User: The target is the YkuI C-terminal domain-containing protein from Halalkalibacter wakoensis.

Target sequence: MESQFTLTNELTTQLKQTMKTISPDDTFDEMIRKVATDCDRYAFRIYVCDAEGFQQSSNAEKSQDNKWVLIEEGRFKNWSWRPYFLENIVRMNIEKRGFLSDLYTDIERDERIRTYSYPITDNLFLFLDIPYNYLFEQEGLL

Starting nanobody, numbered sequentially: QVQLQESGGGLVQPGGSLRLSCAASGTSRRLTHAGWYRQAPGKERELVASITRKGTAYYAESVEGRFTISRDNVKNTLYLQMNSLKPEDTAMYYCRDIYSRSWGQGTQVTVSS

A model of the two together, with the target as the first chain:
Amino acid sequence: MESQFTLTNELTTQLKQTMKTISPDDTFDEMIRKVATDCDRYAFRIYVCDAEGFQQSSNAEKSQDNKWVLIEEGRFKNWSWRPYFLENIVRMNIEKRGFLSDLYTDIERDERIRTYSYPITDNLFLFLDIPYNYLFEQEGLL
Amino acid sequence: QVQLQESGGGLVQPGGSLRLSCAASGTSRRLTHAGWYRQAPGKERELVASITRKGTAYYAESVEGRFTISRDNVKNTLYLQMNSLKPEDTAMYYCRDIYSRSWGQGTQVTVSS
Repeated sequence: MESQFTLTNELTTQLKQTMKTISPDDTFDEMIRKVATDCDRYAFRIYVCDAEGFQQSSNAEKSQDNKWVLIEEGRFKNWSWRPYFLENIVRMNIEKRGFLSDLYTDIERDERIRTYSYPITDNLFLFLDIPYNYLFEQEGLL
Repeated sequence: QVQLQESGGGLVQPGGSLRLSCAASGTSRRLTHAGWYRQAPGKERELVASITRKGTAYYAESVEGRFTISRDNVKNTLYLQMNSLKPEDTAMYYCRDIYSRSWGQGTQVTVSS
């Protein structure tokens, strides 16, 4: 069984449950705090963008002391220039499911990460950045 | 489906003011979280202001302190009060329900002496 496949299924299951707790009256920052609580063991950065790539939320980011903080700097920035961003939006809208990316280098941390993307609506998408070593905690033994 | 109609654009001198409106209609759907976008010729579209259903507002740095977004949930209408207008604010302005892909037709704002 492929570890990426299992992680994708766990994230999809968790986010389906978490979305049931989200009120239409919640701000996007309130939404990402709830996601951060439920996905604490998976992710270190969480944000919401629309289909054109405009970030609608702050970043929820896990600091080295494992506390989640909101960082406003990313709000309203446009990420559609990033490789595959718009293609991934189209894929989620066609397939109606989230998916886990291949490894890539995070431009802010200069570290390898994966991103799990999840469709909230046809125009809103959740992004969870996952550390490289989440799947390979036993990598030193191999 | 939500249908959106912007109005209130026009020609105004630098330092002037305009108030844009966005009427939402369609099958009984209320605006959820909503925003104003703009696009100048030859430039990328940008998000300038958003407002939650409960009225919490956010602004792009380029307009903060000059623009005020507001909403009337009874009329299902979104507003943008634009003060201290600059030539750089010249653009086609669009409103949007952020939860959906619906766009309005836009209203032109031109700031020139």

Model: All structures and outcomes here come from computational prediction, and none has been checked by experiment.

User: The binder's R53, in CDR2, touches the target's P24 and forms a salt bridge with D25. Will the target be bound less tightly after R53H?

Model: Yes, less tightly, as predicted. Histidine hydrogen-bonds to D25's backbone, and the binder's K54 pairs with the target's E30, but neither seems to replace arginine's long, charged reach.

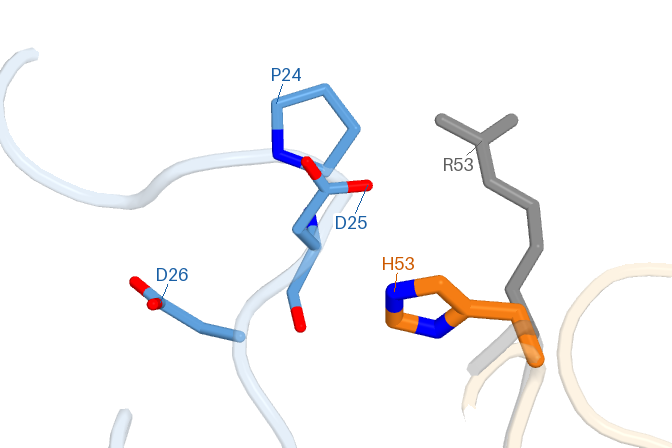
R53H near the target's P24, D25 and D26, with the old side chain gray, the new orange and target residues blue. The close-ups each come from a single predicted structure, whose polar contacts are dashed; the discussion ignores those that don't recur across predictions.

User: True or false: R53G, removing that same arginine, would cost the binder some binding.

Model: True, predicted binding is lost. Glycine makes no lasting contact, though K54 again finds E30. Both replacements suggest that the charge pairing with the target's D25 matters.

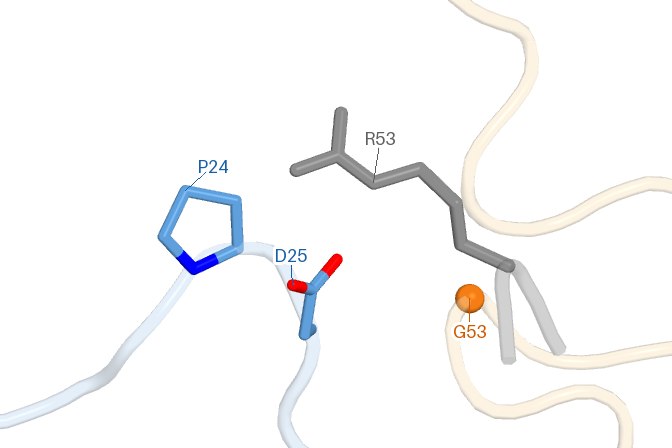
R53G near the target's P24 and D25.

User: In CDR3, I98 rests against the target's F28 and Q56, and its backbone hydrogen-bonds to N123. Does I98L improve or spoil binding?

Model: It is predicted to do neither. Leucine keeps the same contacts, probably because it is equally large and hydrophobic. I98 stays.

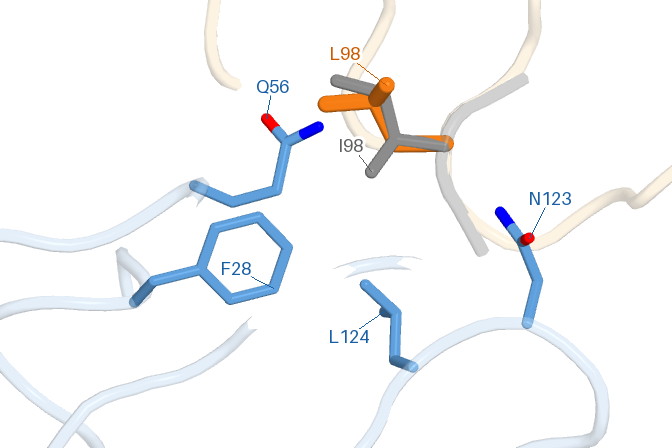
I98L among the target's F28, Q56, N123 and L124.

User: Y59, in CDR2, only grazes the target's F76. Is Y59D a downgrade from the baseline?

Model: Yes, a predicted downgrade. Aspartate also grazes F76, and the binder's A60 now touches it. These contacts don't explain the loss.

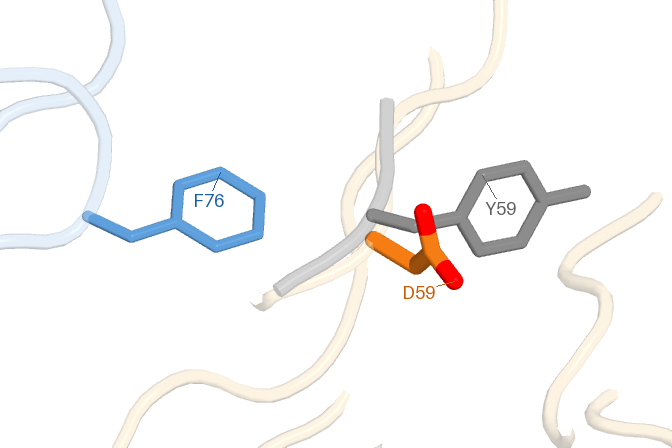
Y59D near the target's F76.

User: S50, also in CDR2, lies against the target's F76. Any binding benefit from S50A?

Model: None; it is a large predicted liability. The variant has no reliable placement on the target. Serine's hydroxyl may support the binder's local shape, but the F76 contact alone doesn't account for this.

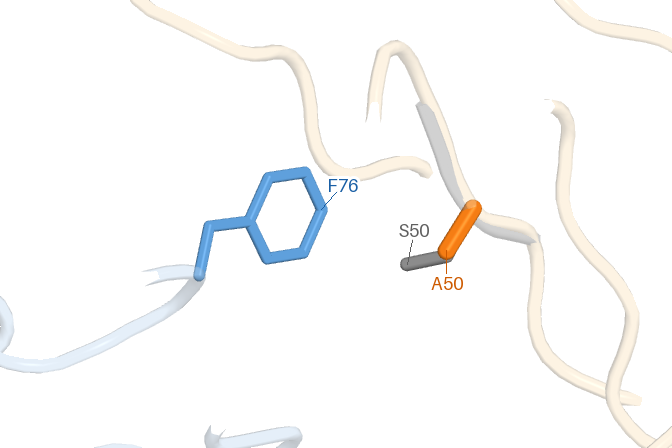
S50A, laid onto the earlier design's pose, near the target's F76.

User: CDR2's T52 touches the target's T27. How does T52D alter recognition?

Model: Predicted recognition improves, and T52D enters the baseline. Aspartate still touches T27, while its neighbours rearrange: R53 hydrogen-bonds to the target's P24 backbone and lies against D25, and K54 moves from D25 to T27. The binder's H33 loses a hydrogen bond to the target's D26 backbone. Aspartate may help by organizing its two basic neighbours.

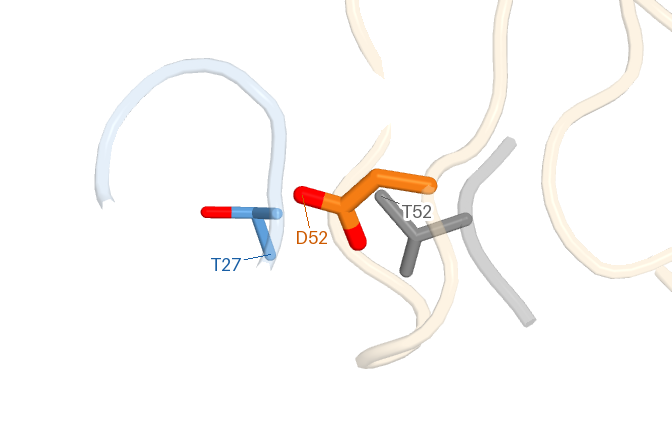
T52D beside the target's T27.

User: In this baseline, I98 touches the target's Q56 and keeps its backbone bond to N123. Will the target be bound less tightly after I98W?

Model: Yes, far less tightly in the prediction. Tryptophan reaches the target's F28 and L124, but the backbone bond switches to T121, and the binder's Y99 loses L124. The bulky ring probably pushes CDR3 out of place.

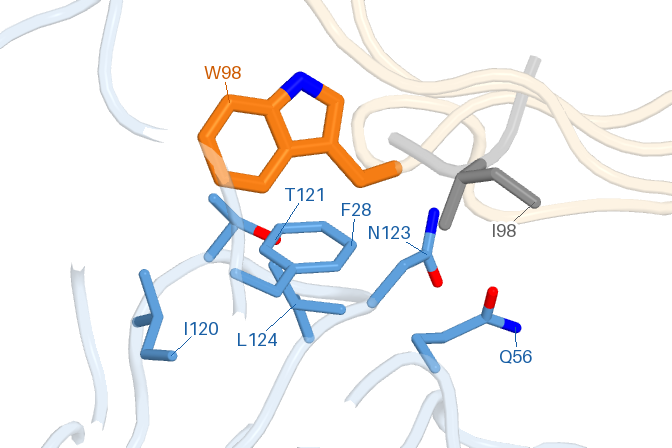
I98W among the target's F28, Q56, I120, T121, N123 and L124.

User: CDR3's R101 hydrogen-bonds to the target's D122 backbone and touches N123. True or false: R101D would cost some binding.

Model: False; predicted binding is retained. Aspartate keeps only the N123 contact. Other bonds reshuffle, with the binder's R45 replacing R96 as the salt-bridge partner of the target's E52, so gains may offset losses. R101 stays.

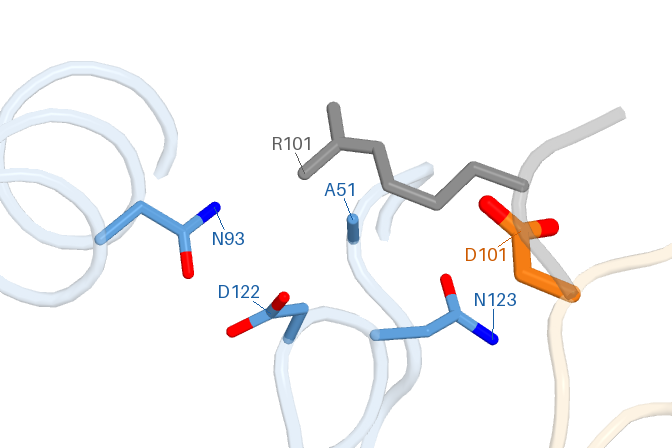
R101D near the target's A51, N93, D122 and N123.

User: Next door, S100 hydrogen-bonds through its backbone to the target's N123. Does S100A help or harm binding?

Model: Neither, by the prediction. Alanine keeps that bond, which needs no particular side chain, and R101 settles against the target's D122. The baseline is unchanged.

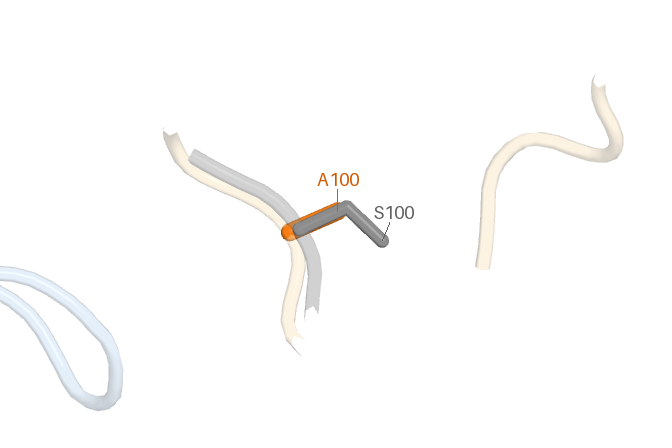
S100A, with no target residue close enough to be drawn.

User: Back at I98, with its contacts to the target's Q56 and N123, should I98V count as a downgrade?

Model: No, a predicted upgrade, and it joins T52D in the baseline. Valine keeps both contacts and adds the target's F28 and L124, although the binder's Y37 loses its hydrogen bond to the target's D50. The smaller side chain probably lets CDR3 sit more snugly.

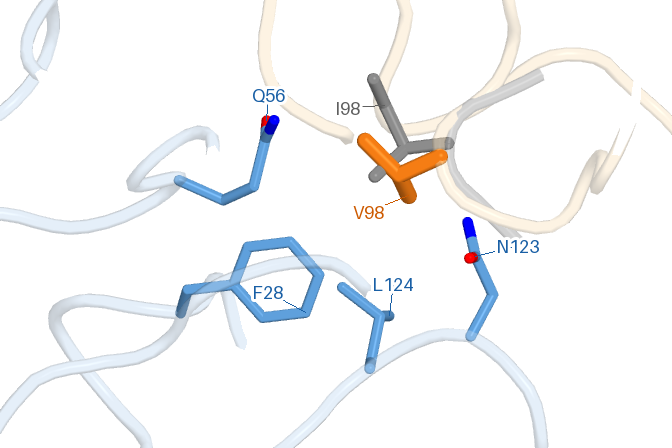
I98V among the target's F28, Q56, N123 and L124.

User: Y58, in CDR2, lies against the target's R75 and F76 and hydrogen-bonds to R75. Any binding benefit from Y58D?

Model: None; predicted binding falls sharply, and no dependable binding arrangement emerges. Aspartate could in principle pair with R75, but it lacks the ring's broad surface and brings negative charge toward the target's acidic D29 and E72.

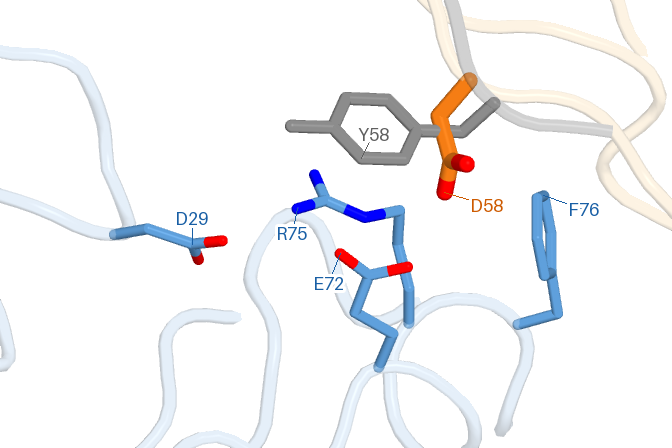
Y58D near the target's D29, E72, R75 and F76.

User: V98 now touches the target's F28, Q56 and L124, with the backbone bond to N123. How does V98F alter recognition?

Model: Predicted recognition worsens greatly. Phenylalanine keeps Q56 and N123 but loses F28 and L124, and the binder's Y37 trades its hydrogen bond to the target's Q56 for one to D50. As with tryptophan, the site seems too tight for a ring.

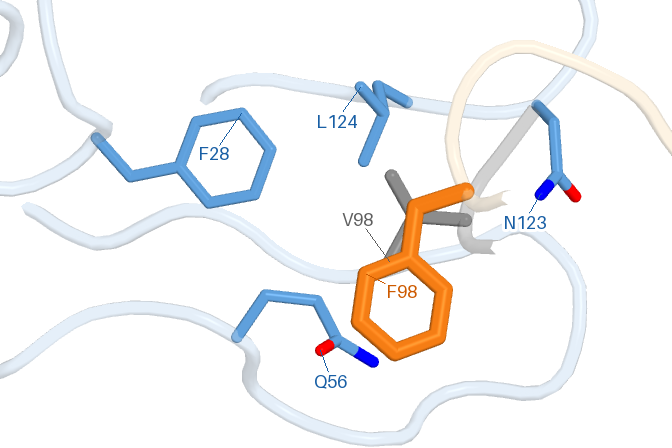
V98F among the target's F28, Q56, N123 and L124.

User: CDR3's R96 forms salt bridges with the target's D50 and E52. Will the target be bound less tightly after R96P?

Model: Yes, much less tightly, as modelled. Proline holds no stable contact, the binder shifts, and V98 leaves the target's F28. Lost charge pairing and a distorted backbone could both contribute.

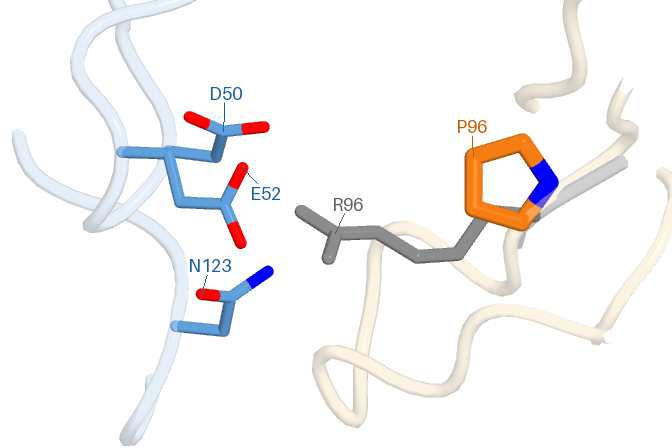
R96P near the target's D50, E52 and N123.

User: H33, in CDR1, touches the target's T27 and F28. True or false: H33Q would cost some binding.

Model: False; it gains predicted binding and is carried forward. Glutamine keeps F28 and hydrogen-bonds to both the backbone and side chain of the target's Q56. Those bonds probably outweigh the losses elsewhere: the binder's Y58, R96 and Y99 let go of the target's F76, D50 and L124, respectively.

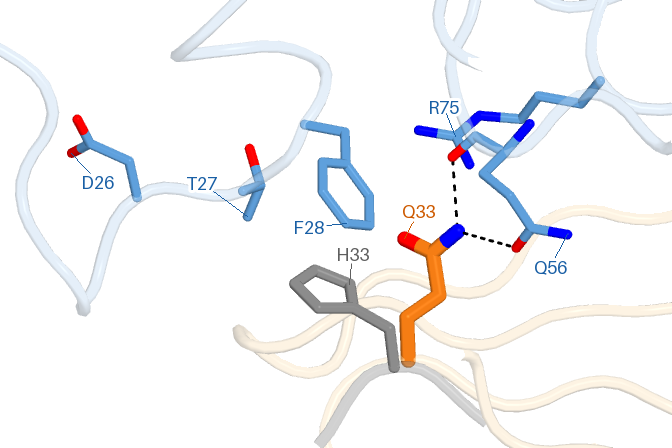
H33Q near the target's D26, T27, F28, Q56 and R75.

User: Y58 now rests against the target's E72 and R75. Does Y58F improve or spoil binding?

Model: It seems to do neither in the prediction. Phenylalanine keeps both contacts. Together with Y58D, this suggests that the ring matters more than the hydroxyl. Y58 stays.

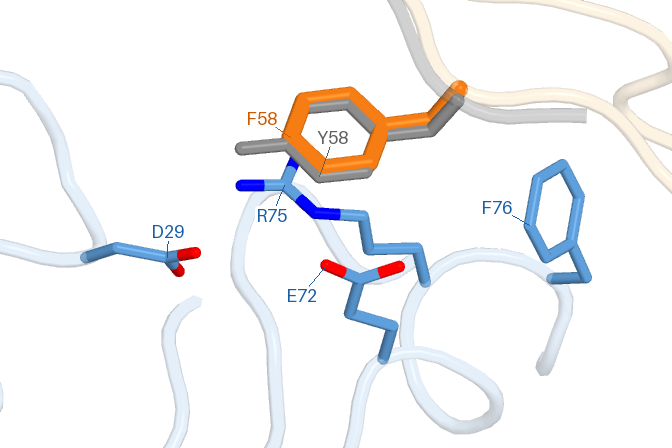
Y58F near the target's D29, E72, R75 and F76.

User: Which design comes out best?

Model: The one carrying H33Q+T52D+I98V, which has a confidently modelled interface and is predicted to bind far better than the start.

Final sequence: QVQLQESGGGLVQPGGSLRLSCAASGTSRRLTQAGWYRQAPGKERELVASIDRKGTAYYAESVEGRFTISRDNVKNTLYLQMNSLKPEDTAMYYCRDVYSRSWGQGTQVTVSS

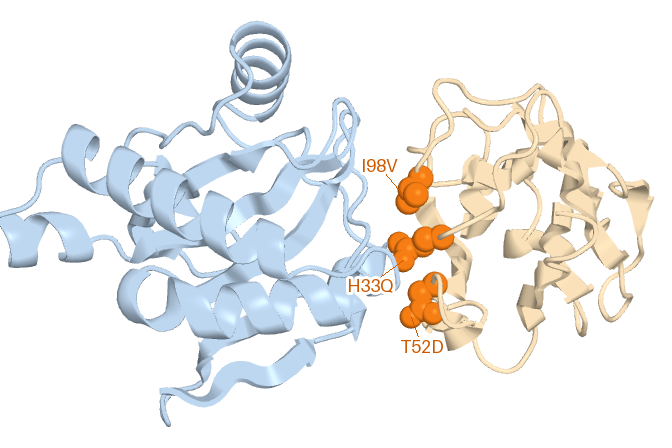
The final complex, with the target pale blue, the binder pale orange and the changed side chains as orange spheres.

User: What does this target want from a binder?

Model: The predictions favor positive side chains facing its acidic ones: the binder's R53 near D25, K54 with E30, and R96 with E52. R101 pairs with the target's D122 but appears replaceable.

Around the target's F28 and Q56, they favor a compact aliphatic residue at binder position 98, ideally valine, and glutamine's hydrogen-bonding amide at 33. Aspartate suits position 52, beside the target's T27, and an aromatic ring suits 58, against R75. The nanobody's framework also covers the target's aromatic residues, with Y37, R45 and W103 on F54, and L47 and A60 on F76.

The predictions argue against rings at binder position 98, proline at 96, aspartate at 58 or 59, and histidine or glycine at 53. They also favor keeping S50, where even the loss of a hydroxyl is costly.